Side-chain replacements in a minibinder against an SRPBCC domain-containing protein

A surface that mixes carboxylates, exposed backbone and nonpolar side chains poses a problem of compensation: a binder must cover the nonpolar parts while making up for the water it strips from the polar ones. Such a site, on an SRPBCC domain-containing protein from Gammaproteobacteria, was the target of a 90-residue minibinder. All structures and binding outcomes described here were predicted by computation, and none was measured in an assay.

Target sequence: MEFFAEIQNVDLDADGLKHLLKIENLASLCDSISTVVSHGEDGGVMFCIWGEFEVRRDEIRYGVRFSLPNCPNALAWTVTFDEASKSAVIHCTIDRKEHDEDFVASIREFVDGWSEGILKASRNNT

Starting binder sequence: MNVAEAAELMKRDPEYRRFVERLFRKYLEQLIELLERLKRRYEAAVAAGNSGGPNSPTEAEYEDVAANIVKKQVKKFLKIVARKGEERLQ

Modelled complex:
């Protein structure tokens, strides 16, 4: 199951997104992530609206991929810069086959919950 | 949709009320678990380290993290309630 969001008018490029999107910054960038309780370059532990999760970070060509290796739904998302539209794209996937309405709504809000933090951080770092 | 509008909708829309009640129950259970996990991490850090180490949490830092967990959990709950309420009115 896939979810998309697009953040218009991001004043960063792909390298800027990679610099911004570090595990230590996740709680300030996404309003569904409450705190990062430990972090390194490629891994950490965070508290979010669904619980406590290990999080893994991988750089990709135009951004960053995050994944929750211990999540029963294999939650993963990418934040990538689309040069043609000058936007950041959030692409989230889960492998859960059941679709409790409240859970789907929480994933939708998670995906939509990046825009304010990313836009604020992009402007404050310019 | 503000909180008052959502409350009025819950009185007249049983499906919306059931959605909000189910969401509240899930979010409350998750909040309790998060606070218990945070407490265990604090106790483990105190037991494992000397007080005042650079990675050891103070009691004030623990309390600030706990307060932020509660604040964000409630804020996200209210956002989902509002979005669903707007969908019901369309």
């Amino acid at each position: 199951m896939e979810f998309f969001a697009e953040i218009q008018n991001v004043d960063l490029d792909a390298d800027g997104l990679k610099h911004l999107l570090k595990i230590e910054n996740l709680a300030s960038l996404c309003d569904s992530i409450s705190t990062v309780v430990s972090h390194g370059e490629d891994g950490g532990v965070m508290f979010c609206i669904w619980g406590e999760f290990e999080v893994r970070r991988d750089e990709i060509r135009y951004g960053v991929r995050f994944s929750l290796p211990n999540c029963p739904n294999a939650l993963a998302w990418t934040v990538t810069f689309d040069e043609a539209s000058k936007s950041a794209v959030i692409h989230c996937t889960i492998d859960r086959k059941e679709h409790d309405e409240d859970f789907v709504a929480s994933i939708r809000e998670f995906v939509d919950g990046w825009s304010e933090g990313i836009l604020k951080a992009s402007r404050n770092n310019t | 949709m503000n909180v008052a509008e959502a409350a009025e909708l819950m009185k007249r829309d049983p499906e919306y009320r059931r959605f909000v009640e189910r969401l509240f129950r899930k979010y409350l259970e998750q909040l309790i678990e998060l606070l218990e996990r945070l407490k265990r991490r604090y106790e483990a850090a105190v037991a494992a380290g000397n007080s005042g180490g650079p990675n050891s949490p103070t009691e004030a830092e623990y309390e600030d993290v706990a307060a932020n967990i509660v604040k964000k959990q409630v804020k996200k709950f209210l956002k989902i309630v509002a979005r669903k309420g707007e969908e019901r009115l369309q």

The target presented a nonpolar patch at F47, I49 and W50, a strand carrying S34, T35 and V37, and many acidic residues, including D31, E52, D102 and E109. The binder lay against these with its second helix, whose contacts ran from F19 to R41, and its third, from V65 to K84. Each trial altered the running best, initially the starting design, and was compared with it.

Trial 1 made R22Y/L34S/R41M in the binder's second helix. R22 had formed a salt bridge with target D102, L34 had rested on target F47 and G51, and R41 had touched target V37 and F47 while pairing with E52. The variant was a far poorer predicted binder and could not be placed reliably on the target. Removing two salt bridges may have contributed, but the replacements could not be judged separately.

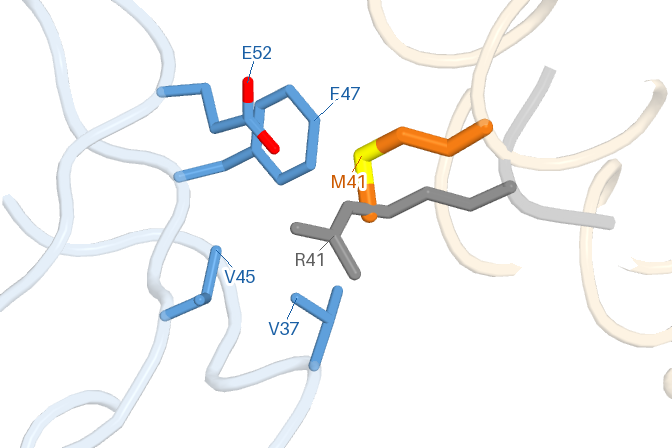
R41M near target V37, V45, F47 and E52, with the old side chain gray, the new one orange and target residues blue. The close-ups each come from a single predicted structure, whose polar contacts are dashed; the text follows the consensus of the predictions, so the two can differ.

Trial 2 made I80V in the third helix, where isoleucine had lain against target A105, S106 and E109. The modelled interaction became much weaker. Valine reached only E109, which suggested that the extra carbon of isoleucine was needed to fill the space against this target helix.

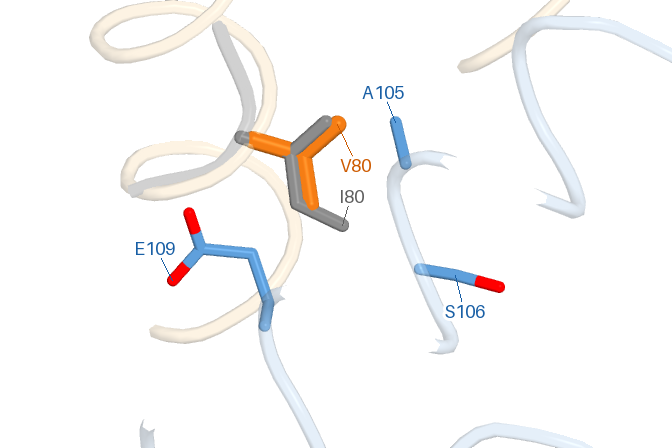
I80V beside target A105, S106 and E109.

In trial 3, L34N replaced the leucine that had rested on target F47 and G51. It was predicted to improve binding greatly and entered the running best. Asparagine kept both contacts and added a hydrogen bond to the backbone of target C48, while binder F19, Q30 and R37 gained packing. A small amide probably suited this spot because it could satisfy a backbone group beside the nonpolar patch, which leucine could only cover.

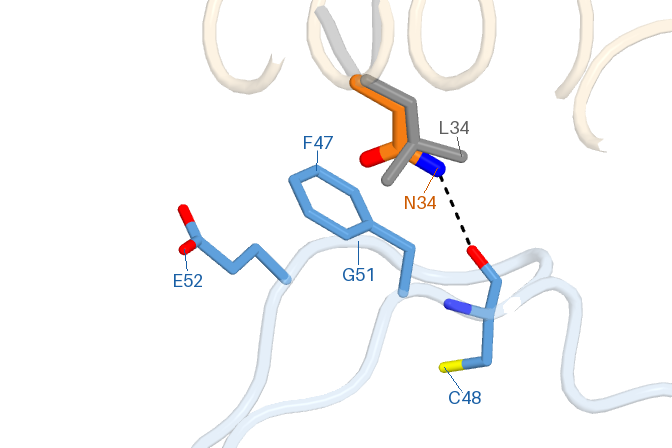
L34N beside target F47, C48, G51 and E52.

Trial 4, V65H, changed a binder valine that had touched target T35. The modelled interaction grew stronger, and the replacement was carried forward. Histidine kept that contact, hydrogen-bonded to T35 and extended to target V37. Its longer, polar side chain seemed to match a strand offering both a hydroxyl and nonpolar surface, although several other contacts also shifted.

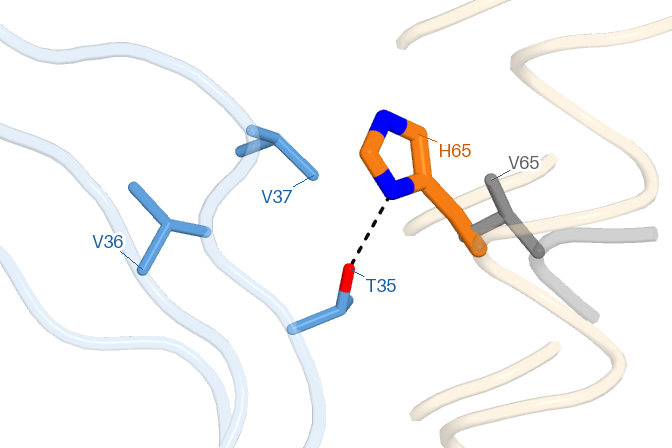
V65H beside target T35, V36 and V37.

Trial 5 combined F19R/N34W/K79N. Binder F19 had lain on target E101, D102 and A105, N34 had held its place against target F47, C48 and G51, and K79 had paired with target D31. The combination was predicted to impair binding severely, and no dependable bound arrangement emerged. Crowding by the tryptophan was one plausible cause, though this trial did not isolate it.

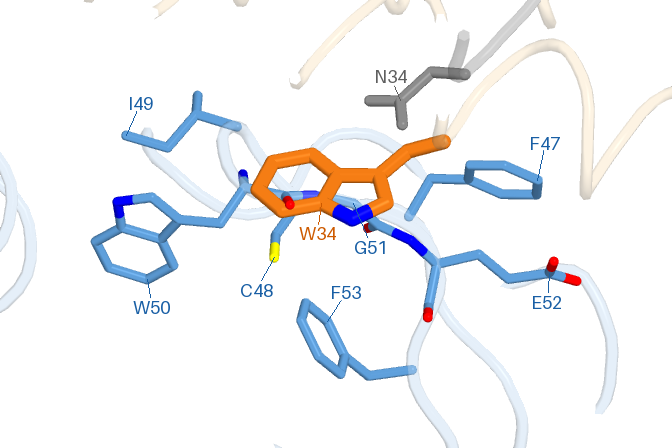
N34W, with the variant laid onto the earlier design's pose, near target residues F47 through F53.

Trial 6 made Q73L, replacing a glutamine that had touched target I49 and hydrogen-bonded to its backbone. The result was a poorer predicted binder. Leucine still met I49 but could form no such bond, and binder Y27 lost its own contact with I49. Nonpolar contact alone was apparently no substitute for the amide.

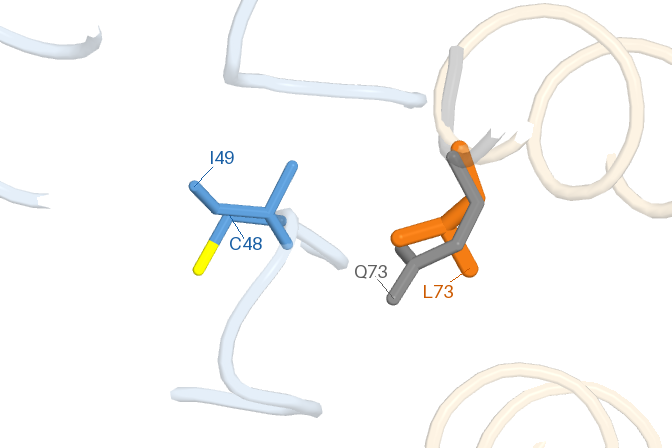
Q73L beside target C48 and I49.

Trial 7 tested K76H. The lysine had touched target D31, S32, I49 and E109, with salt bridges to both acids and hydrogen bonds to S32 and the E109 backbone. Predicted binding was essentially unchanged, and the lysine stayed. Histidine kept the S32 bond and lay against target S32, I49, S106 and E109. Binder K75 and K79 formed new salt bridges to target D31 and E109, respectively, perhaps compensating for the lost charge.

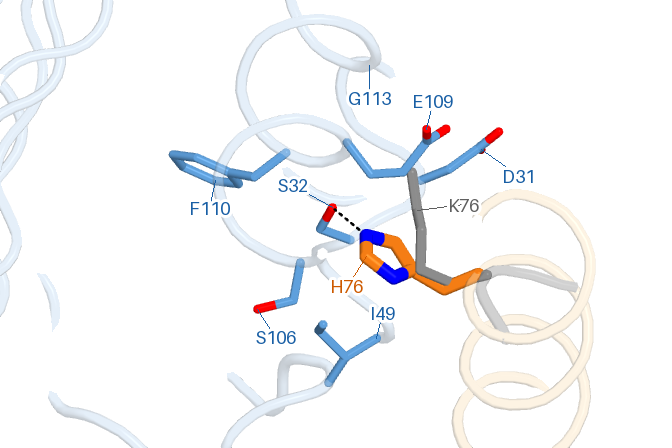
K76H among target D31, S32, I49, S106 and E109.

In trial 8, Y27F removed the hydroxyl from a binder tyrosine that had touched target I49. The modelled interaction was about as strong as before, and the replacement was not kept. Phenylalanine made no lasting contact, while binder Q73 moved its hydrogen bond from target I49 to S34. The tyrosine therefore seemed dispensable, and Q73 appeared able to use either partner.

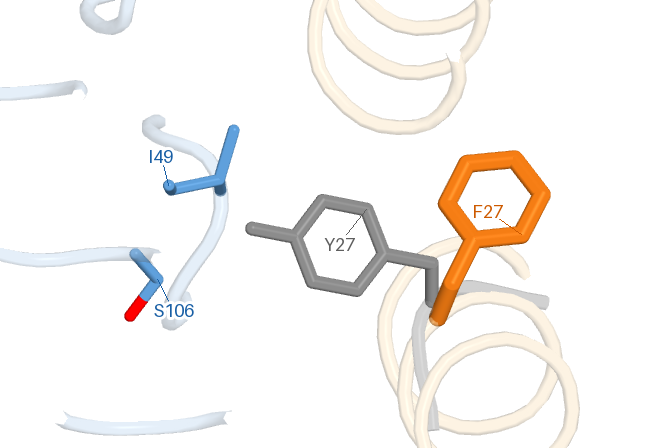
Y27F near target I49 and S106.

Trial 9 introduced F19Y/R22L/R37K. Binder F19 had covered target E101, D102 and A105, R22 had paired with target D102, and R37 had touched target F47 while pairing with E52. Predicted binding scarcely moved, leaving the running best in place. Tyrosine retained E101 and D102, leucine found no steady partner, and lysine touched F47 and E52 without a salt bridge. Neither arginine's ion pair seemed essential.

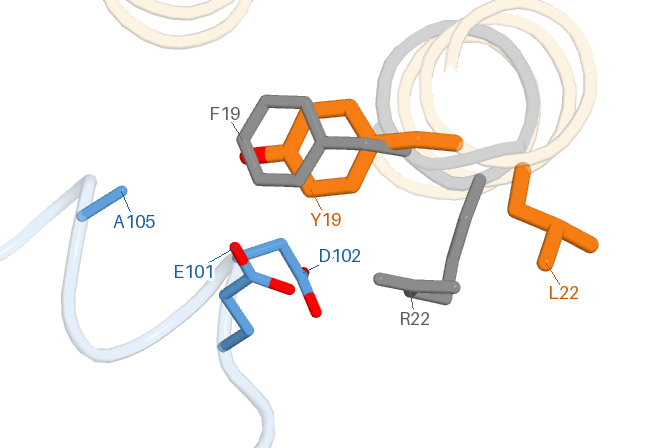
F19Y/R22L near target E101, D102 and A105.

Trial 10 made R22M alone, replacing the arginine that had both touched and paired with target D102. The variant was a comparable predicted binder and was set aside. Methionine kept the contact without the charge, consistent with a salt bridge worth little more than the hydration it displaced.

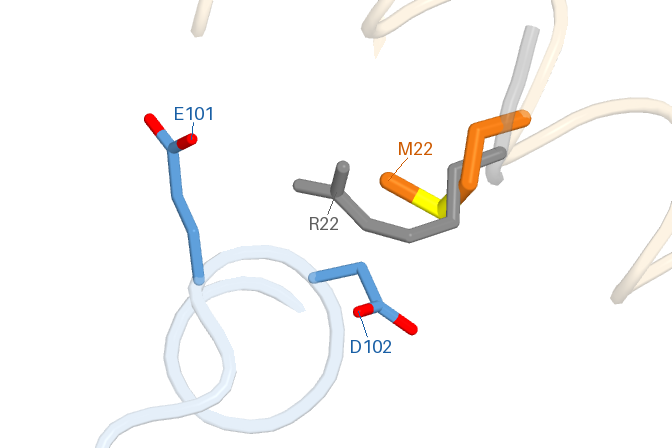
R22M near target E101 and D102.

Trial 11 combined R37W/H65I/K76T. Binder R37 had engaged target F47 and E52, H65 had met target T35 and V37, and K76 had spanned target D31, S32, I49 and E109. The modelled interaction weakened sharply. Tryptophan kept the packing but lost the salt bridge, isoleucine touched only T35 with no hydrogen bond, and threonine met S32 and I49 and bonded to the D31 backbone. Giving up the histidine favored in trial 4 probably contributed, but its share remained unknown.

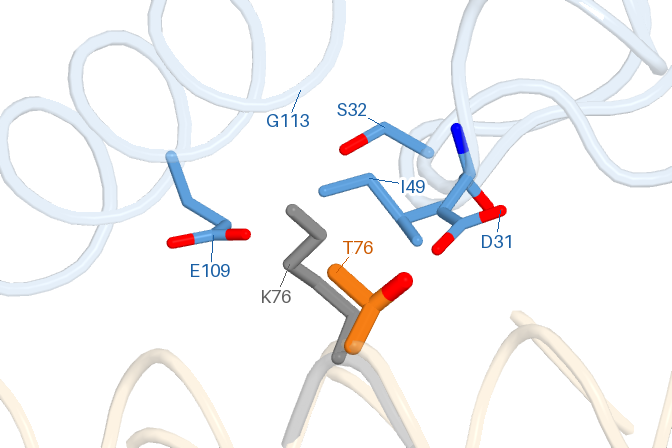
K76T among target D31, S32, I49 and E109.

Trial 12, I69K, replaced a binder isoleucine seated on target T35 and F47. It was predicted to impair binding greatly, and the variant had no well-defined position on the target. The likely reason was the cost of burying a charged amine at a site of nonpolar packing.

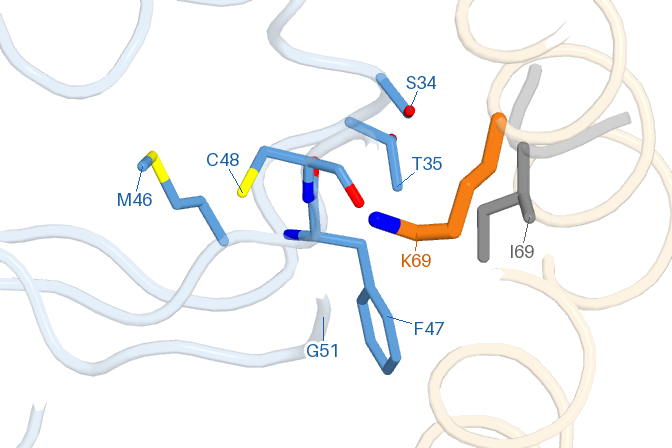
I69K, with the variant laid onto the earlier design's pose, near target S34, T35, F47 and C48.

Trial 13 made N34W by itself, removing the asparagine that had touched target F47 and G51 and bonded to the C48 backbone. This was a far poorer predicted binder. Tryptophan contacted target F47, W50 and G51, but the hydrogen bond was gone, and binder F19 and K26 lost contacts with target residues D100 to D102. The bulky ring may have displaced the second helix, and it could have sufficed to explain trial 5.

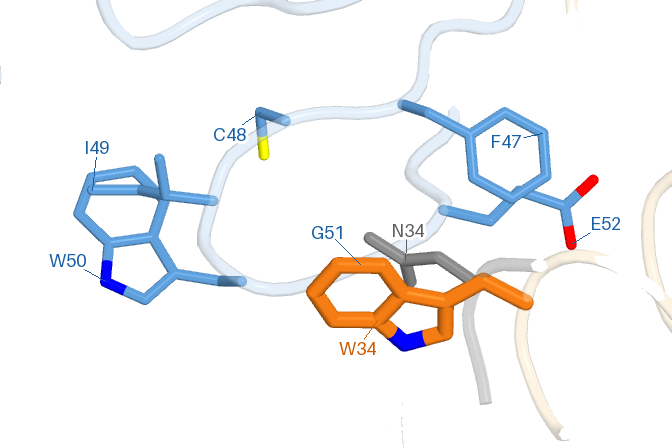
N34W beside target F47, C48, W50 and G51.

In trial 14, Q30Y replaced a glutamine that had lain against target W50 and G51. Predicted binding held roughly level, and the glutamine was retained. Tyrosine touched target I49 and W50, apparently trading one contact for another of similar worth.

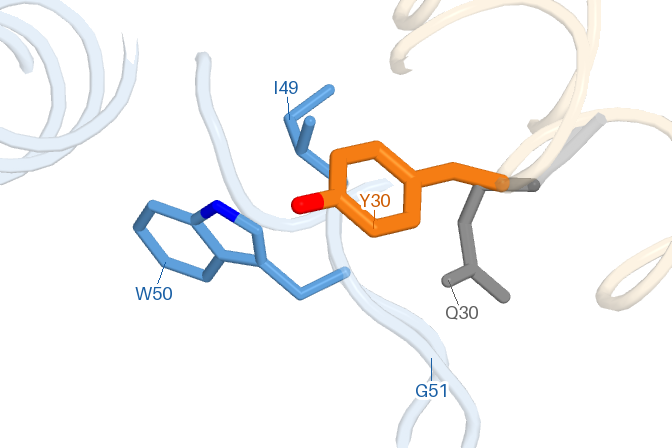
Q30Y beside target I49, W50 and G51.

Trial 15 made R37A/P57M/K76V. Binder R37 had engaged target F47 and E52, P57 had sat in a loop without a steady partner, and K76 had contacted target D31, S32, I49 and E109. The modelled interaction became stronger, and all three replacements joined the running best. Alanine still touched F47, methionine reached target V37, and valine lay on D31 and I49, while binder K75 and K79 again took up salt bridges to D31 and E109. Added nonpolar contact with those acids still paired was a plausible explanation, but no single replacement could be credited.

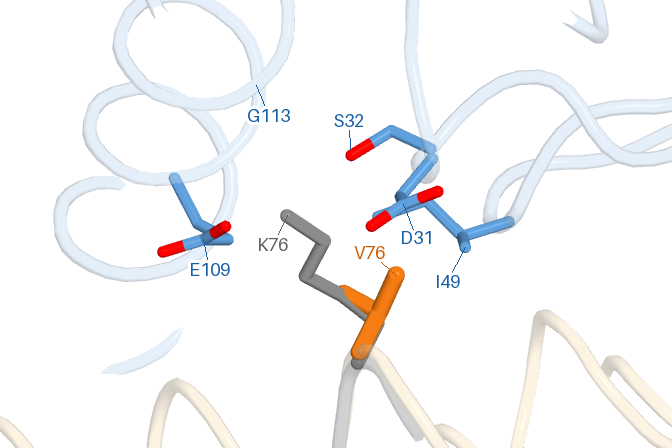
K76V among target D31, S32, I49 and E109.

Trial 16 introduced I69L/V76I/R83K. Binder I69 had touched target T35 and F47, V76 had met target D31 and I49, and R83 had paired with target D112 while lying close to the like-charged target R108. Predicted binding was much the same, so the running best stood. Leucine kept only F47, isoleucine added target S32 and E109, and lysine paired with E109 and D112. Small gains and losses may have cancelled.

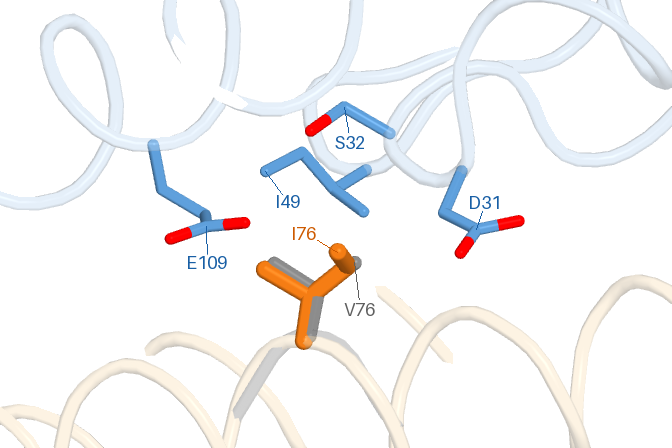
V76I among target D31, S32, I49 and E109.

The best design overall was that of trial 15. It carried L34N/R37A/P57M/V65H/K76V and was a far better predicted binder than the start, with a confidently modelled interface.

Final binder sequence: MNVAEAAELMKRDPEYRRFVERLFRKYLEQLIENLEALKRRYEAAVAAGNSGGPNSMTEAEYEDHAANIVKKQVKVFLKIVARKGEERLQ

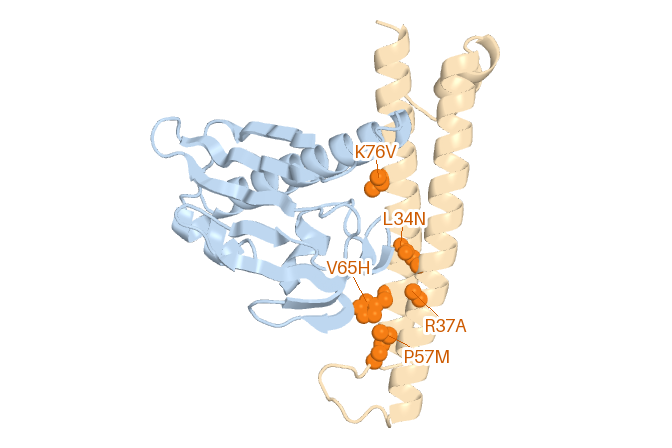
The whole final complex, with the target pale blue, the binder pale orange and the side chains that differ from the start as orange spheres.

Against this target, the predictions favored closely fitted nonpolar side chains interspersed with hydrogen-bonding ones. The polar positions that mattered on the binder were 34, with asparagine reaching the backbone of target C48, 65, with histidine against target T35 and V37, and 73, with glutamine bonding to the target I49 backbone or S34. Nonpolar packing was best served by isoleucine at binder position 80, against target A105, S106 and E109, and by isoleucine or leucine at 69, over target F47. Alanine at 37, methionine at 57 and valine at 76 were favored as a set.

Around these positions, binder lysines and arginines met the target's acids, although the charges at 22, 37 and 76 could be spared, and positions 27 and 30 tolerated the aromatic replacements tried. The predictions argued against a bulky ring at binder position 34, a positive charge at 69, a purely nonpolar side chain at 73 and a shorter one at 80.